Mutating a nanobody against a truncated hemoglobin

The target is a group I truncated hemoglobin from an uncultured Roseobacter species.

Target sequence: MSSTFQKYGGFGAVSRVVLSFYEKVLDSDIVGHHFDGVDMPPLMDHQTKFVSALMGGPHAMTDDRLAHVHHALEITVAEFEEIVGLLSEAMREHGMAEADIRQVARDFEARRGFILRPGVQ

Starting nanobody, numbered sequentially rather than by an antibody scheme: QVQLVESGGGVVQAGGSLRLSCAASGSSFSAYVAAWYRQAPGNVRRLVAAILPGGSRTNYEDSVRGRFTISRDNAENTVSLQMNSLKPEDTAIYYCNVLGPIFGSVDYEDSWGQGTQVTVSS

A model of the two together, with the target as the first chain:
Amino acid sequence: MSSTFQKYGGFGAVSRVVLSFYEKVLDSDIVGHHFDGVDMPPLMDHQTKFVSALMGGPHAMTDDRLAHVHHALEITVAEFEEIVGLLSEAMREHGMAEADIRQVARDFEARRGFILRPGVQ
Amino acid sequence: QVQLVESGGGVVQAGGSLRLSCAASGSSFSAYVAAWYRQAPGNVRRLVAAILPGGSRTNYEDSVRGRFTISRDNAENTVSLQMNSLKPEDTAIYYCNVLGPIFGSVDYEDSWGQGTQVTVSS
């Protein structure tokens, strides 16, 4: 089976999902404040690569780098769960099948330990 | 890629203050978590302080909490570290870095500059 990335049309499709995702993120009372004052176009490029990797795309994801950013900031369980949920909603709005959305969410969940500090569930 | 240049180090007496500055070049600075690290002789580089892209959340290692303040100016692409009540154990080379976007990752490895030496005499 080809990757979910290839199935849904590669970087072009992922970038549209990411735009919708970040519209939701910016409106979220839980996570939106993290992005105050952020220059969105460069962020969208990085996030397109990140989500592409979650979908099995060609971009490599470095787990050590993910941990460096997030462990320094003490991300909460509520913040992590909000992000996964908003990404799932954006994928659904763009016509992804529920089975594929669940697989991408599982791949994101597999990185929970690199985003939450050690010992947080 | 982001290039970083640290400045503001020097020799001060215990109890004194210094302000470190880090000038960043390249795109995307405002999208990244920024941080200061330090490395004392014979030790590994350790995180001192980190700040969100928007500046709304900071974190500090316990030994500097209440004495050091990290800040950023995204319009000028700078991150600063105000260091007050300095102690001899704060003696180290101080480095800045950008860590990456929150809830995301970057595809490059750290590129450390020469840093700026802080020496606190008793």
């Amino acid at each position: 089976m080809s990757s979910t990335f290839q199935k849904y049309g590669g970087f072009g499709a992922v970038s549209r999902v990411v735009l919708s995702f970040y519209e939701k993120v910016l409106d979220s009372d839980i996570v939106g404040h993290h992005f105050d004052g952020v220059d969105m176009p460069p962020l969208m490029d990085h996030q397109t690569k990140f989500v592409s990797a979650l979908m099995g795309g060609p971009h490599a994801m470095t787990d050590d780098r993910l941990a460096h950013v997030h462990h320094a900031l003490e991300i909460t369980v509520a913040e992590f769960e909000e992000i996964v949920g908003l990404l799932s909603e954006a994928m659904r709005e763009h016509g992804m099948a529920e089975a594929d959305i669940r697989q991408v969410a599982r791949d994101f969940e597999a990185r929970r330990g690199f985003i939450l500090r050690p010992g947080v569930q | 890629q982001v290039q970083l240049v640290e400045s503001g180090g020097g020799v001060v007496q215990a109890g004194g203050s210094l302000r470190l500055s880090c000038a960043a070049s390249g795109s995307s600075f405002s999208a990244y978590v920024a941080a200061w690290y330090r490395q004392a002789p014979g030790n590994v580089r350790r995180l001192v302080a980190a700040i969100l892209p928007g500046g709304s959340r900071t974190n500090y290692e316990d030994s500097v909490r209440g004495r050091f303040t990290i800040s950023r100016d995204n319009a000028e692409n700078t991150v600063s570290l105000q260091m007050n009540s300095l102690k001899p154990e704060d003696t180290a080379i101080y480095y800045c870095n950008v860590l990456g976007p929150i809830f995301g990752s970057v595809d490059y490895e750290d590129s450390w500059g020469q840093g700026t030496q802080v020496t606190v005499s008793s």

All structures and outcomes here are computed, and none is measured by experiment.

With L52F/P101D, the binder is predicted to hold the target far less firmly than the starting design does. The original L52 in CDR2 rests against the target's H34 and L73, and P101 in CDR3 against its H46. The variant has no reliable pose, so its contacts are unknown, and the start remains the working design.

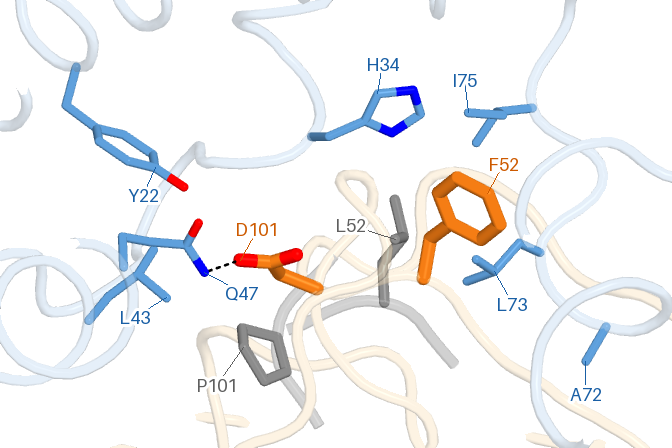
P101D and L52F near target H34, Q47 and L73, with old side chains gray, new ones orange and target residues blue. Only one of the repeated predictions is pictured each time, with dashes for its possible hydrogen bonds; the text goes by what most predictions agree on, which may be fewer bonds.

In the modelled complex, G54K/P101A binds much less favorably than the working design. The binder's G54 only grazes target H34, D36 and V38. Lysine adds bulk there, while alanine removes proline's backbone restraint. Either could matter, but no clear pose emerges to tell us.

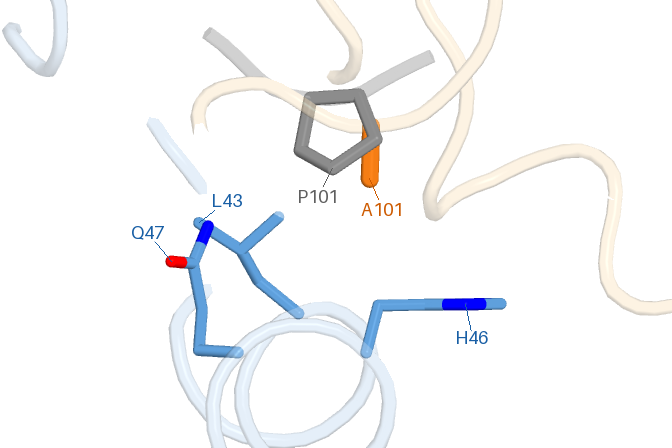
P101A near target L43, H46 and Q47.

Once G100T/P101V/F103I/D107T is introduced, binding is expected to fall sharply. All four mutations lie in CDR3, where F103 nestles among target F35, I75, I83 and I115. Isoleucine may fill that greasy pocket poorly, though with no dependable pose the cause stays open.

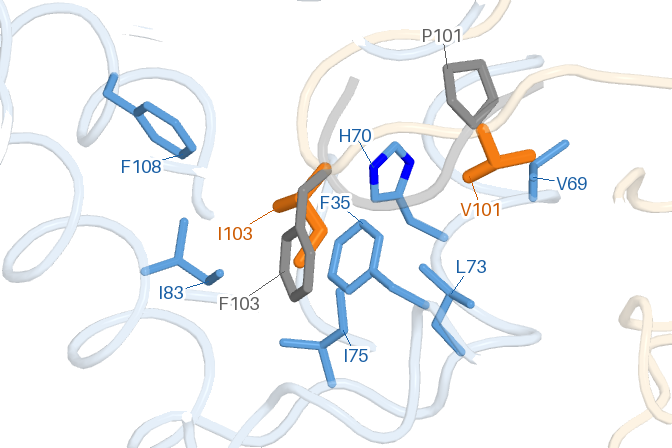
F103I and P101V near target F35, H70, I75 and I83.

Predicted affinity after S28H/G100P/S105D is reduced. The binder's H28 gains a hydrogen bond to target D39, and D105 gains a salt bridge to R65 and backbone hydrogen bonds with T62. However, the binder's P101 loses its packing on H46, and F103 trades I115 for the target's F108. Proline at 100 may reshape the loop at a cost the new polar contacts cannot repay.

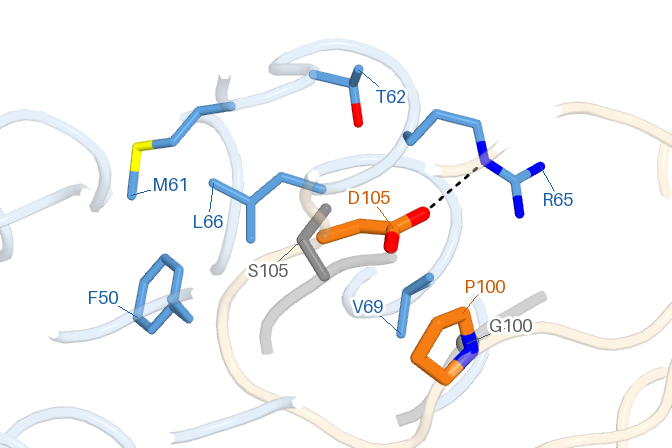
S105D and G100P near target T62, R65 and V69.

Were the binder to take on G100I/F103S, the predicted result would be a large loss of binding. Isoleucine replaces a glycine lying close to target R65 and V69, and serine is small and polar for the pocket around F103. Both are plausible causes, but the pose is too uncertain to check.

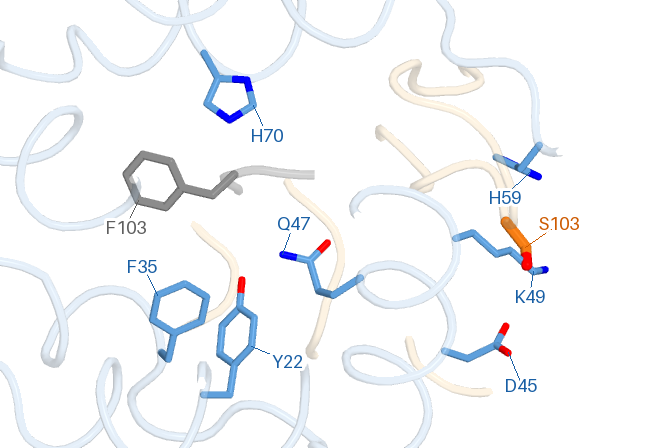
F103S, laid onto the earlier design's pose, near target F35, Q47 and H70.

With S56A/R57S/G100A/F103G, the modelled hold on the target is far weaker, again without a trustworthy pose. The binder gives up the ring at 103, the flexible glycine at 100, and the arginine that forms a salt bridge with target E79. Their effects cannot be separated.

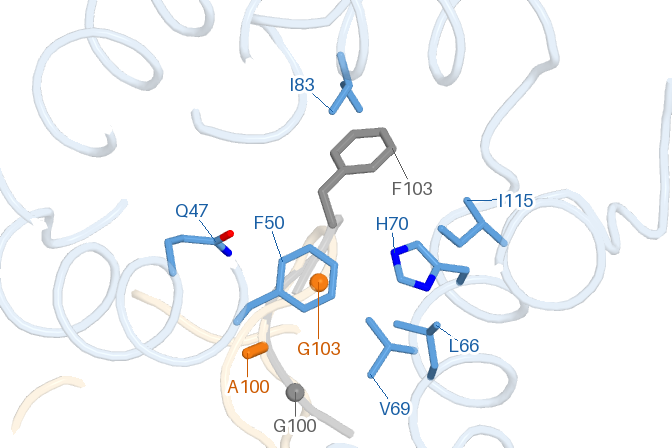
F103G and G100A near target V69, H70, I83 and I115.

In complex with the target, S56F/R57S is predicted to bind more favorably, and it becomes the working design. In CDR2, S56 hardly reaches target H33, whereas F56 lies against D36 and G37. S57 gives up the E79 salt bridge and a hydrogen bond to the target's L73 backbone, so neither appears essential. Elsewhere, the binder's N97 gains a hydrogen bond to H68 and I102 packs against L73, suggesting that the wider interface settles differently.

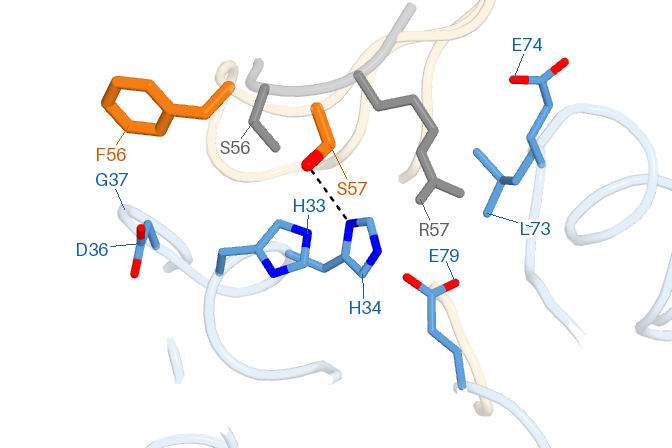
R57S and S56F near target D36, G37, L73 and E79.

With F56S/S57T/V106P in place, binding is expected to stay about level, and the working design is kept. The binder loses its packing from position 56 on target D36 and G37, and P106 keeps valine's contact with R65 but not M61. A hydrogen bond from binder Y32 to H46 may compensate, or the ring at 56 may simply contribute little.

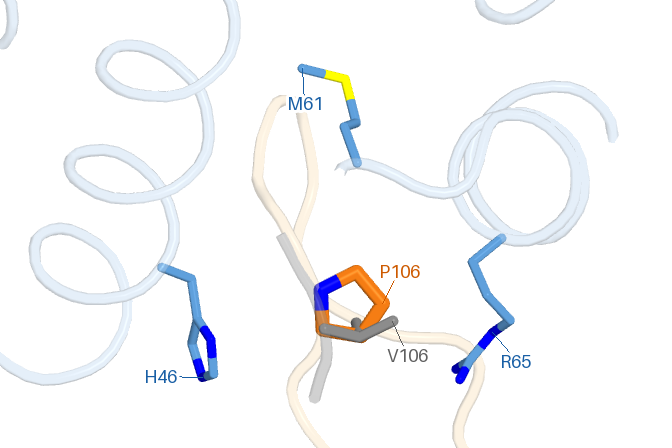
V106P near target H46, M61 and R65.

Predicted affinity after S30V/S57T/G100T/F103Y is greatly reduced, and no convincing pose is found. Binder positions 30 and 57 make only glancing contacts beforehand. Likelier suspects are the lost glycine at 100 and the tyrosine hydroxyl, which could be costly to bury near target I83 and I115.

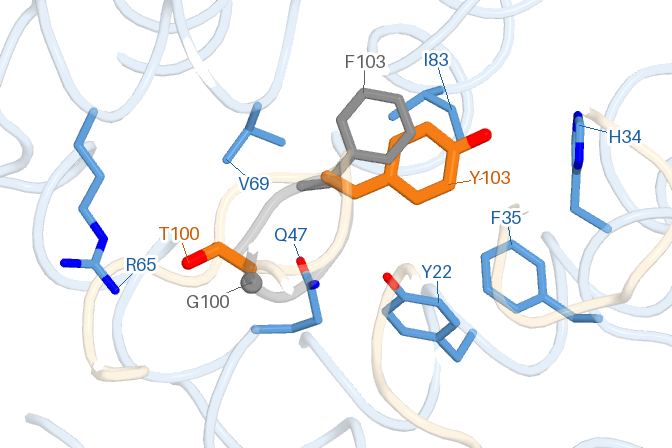
F103Y and G100T near target F35, V69 and I83.

Were the binder to adopt F103W, the result would be a predicted improvement, so this mutation is carried forward. In the working design, F103 packs against target H70, I83 and I115. Tryptophan keeps the backbone hydrogen bond to H70, packs against the target's H34, F35, I75, F80, I83, F108 and I115, and hydrogen bonds to H34. The larger ring seems to fill the pocket more completely.

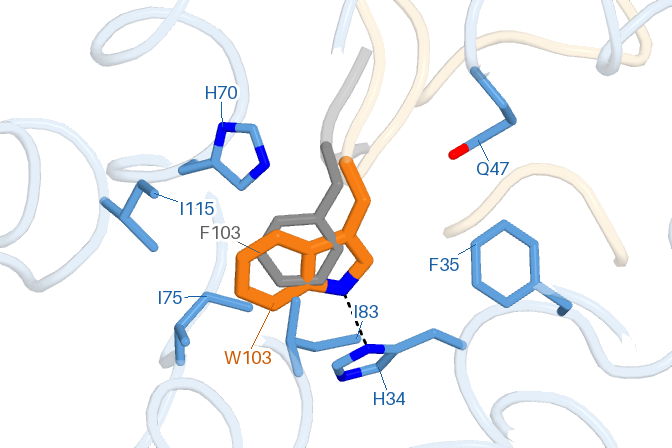
F103W among target H34, F35, I75, I83 and I115.

With G54S, the binder is predicted to hold the target less firmly. Where glycine skims target D36, G37 and V38, serine packs against D36 and hydrogen bonds to the H33 backbone. But the binder's F56 shifts from D36 to H33, and S105 loses its packing on M61. With these neighbors, serine may displace more than it adds.

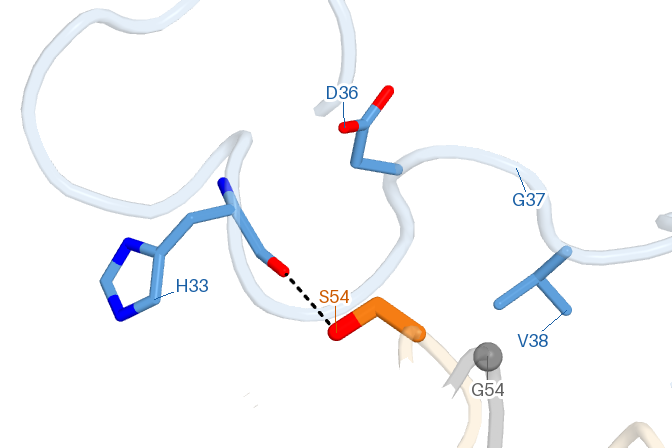
G54S near target H33, D36, G37 and V38.

In the modelled complex, P53L/S105F/D110Y binds less favorably than the working design. The binder's F105 extends serine's contacts to target H59 and A60, but L53 loses proline's contact with V38. Y110 still leans on H68, without aspartate's hydrogen bond to it or salt bridge to R65, and W103 lets go of H34. These losses probably outweigh the extra packing.

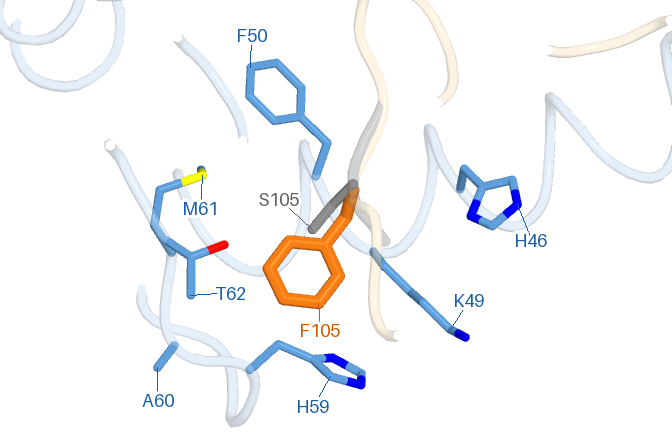
S105F near target K49, F50, H59, A60 and M61.

Once L52G/G54S/F56S/S105M is introduced, binding is expected to increase, and this becomes the working design. The binder's G52 gives up leucine's packing on target H34 and L73. S54 now hydrogen bonds to the backbone of both H33 and H34, and S56 bonds to H33 too. Since G54S alone is predicted to be unfavorable, smaller neighbors may be what lets this serine settle in. M105 keeps serine's partners, including target K49, F50 and M61, so the contacts do not reveal its share.

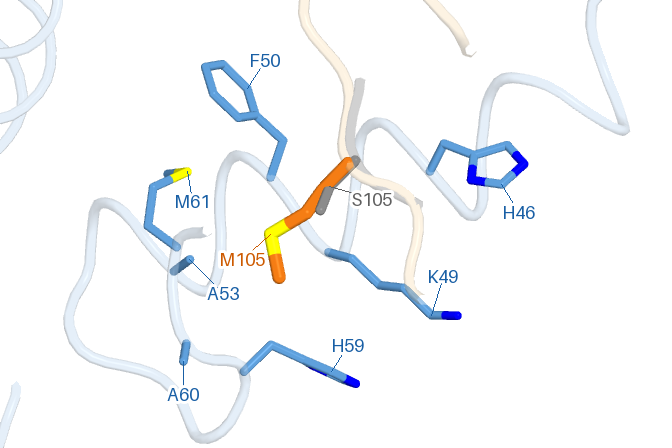
S105M near target H46, K49, F50 and M61.

Predicted affinity after P53L/S56V/N59Y/W103Y is sharply reduced. The binder's L53 reaches more of the target, but V56 loses the hydrogen bonds to H33, and Y59 loses those to A72 and R117. Y103 still touches target H70 and I83 but no longer F35, I75 or I115. Polar anchors and pocket packing erode together, and both probably contribute.

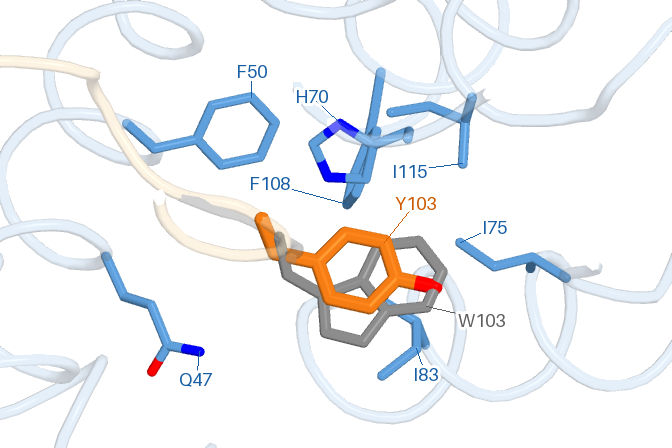
W103Y near target H70, I75, I83 and I115.

Were the binder to take on L99F/G100D/G104A, the computed result would be a large loss of binding. Its L99 rests on target H68 and V69, and the two glycines flank the CDR3 stretch that enters the pocket. Added side chains could crowd or stiffen this loop, but there is no reliable pose to show it.

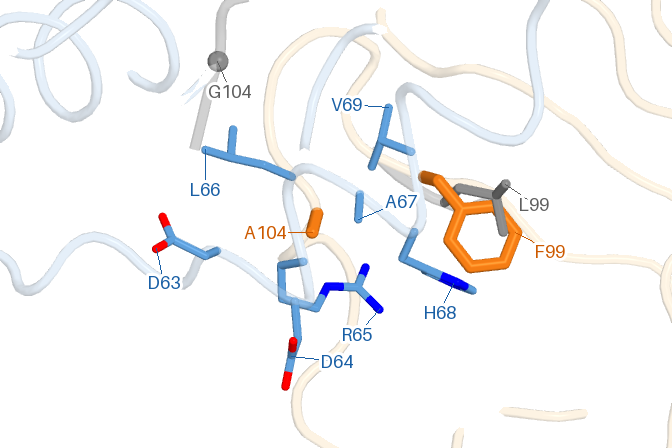
G104A and L99F, laid onto the earlier design's pose, near target R65, L66, H68 and V69.

With Y32F/G52N/W103F, the binder is predicted to hold the target more firmly, and the mutations are kept. F32 in CDR1 stays against target H46 without tyrosine's hydrogen bond. N52 adds a hydrogen bond to H34 and packs on L73, which glycine only brushes. F103 loses I115 but picks up V31 and H34. Since tryptophan is favored earlier, either the best ring depends on its surroundings or the other mutations supply the gain.

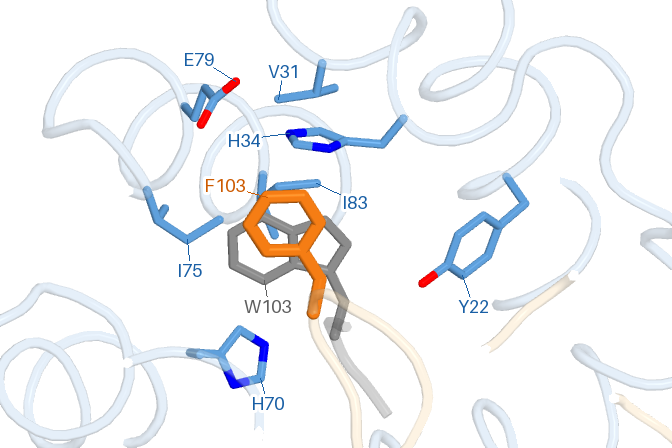
W103F near target V31, H34, I75 and I83.

This variant is the best overall and is predicted to bind far better than the start, with a confidently modelled interface. Its net changes are Y32F/L52N/G54S/R57S/S105M.

Final sequence: QVQLVESGGGVVQAGGSLRLSCAASGSSFSAFVAAWYRQAPGNVRRLVAAINPSGSSTNYEDSVRGRFTISRDNAENTVSLQMNSLKPEDTAIYYCNVLGPIFGMVDYEDSWGQGTQVTVSS

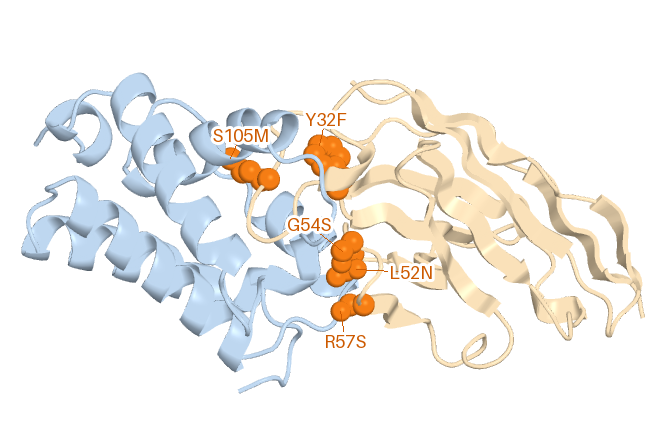
The final complex, with the target pale blue, the binder pale orange and side chains that differ from the start as orange spheres.

The predictions favor a binder that places phenylalanine or tryptophan at 103, in the target pocket lined by F35, I75 and I83, with backbone hydrogen bonds to Q47 and H70. Beside it, the binder's I102 covers target H34 and F35, and M105 lies on F50 and M61. Every variant that puts tyrosine or a nonaromatic residue at 103, or replaces G100 or P101, fares worse, although each carries other mutations too.

In CDR2, the predictions favor compact polar side chains working together: N52, S54 and S56 hydrogen bond to target H33 and H34, and N59 to the backbone of A72. Around them, the binder's F32 rests on target H46, V33 and L99 cover V69, and D110 bonds to H68. The salt bridge to target E79 appears dispensable. The things to avoid are serine at 54 between bulky neighbors, and new contacts at the edge that come at the expense of these anchors.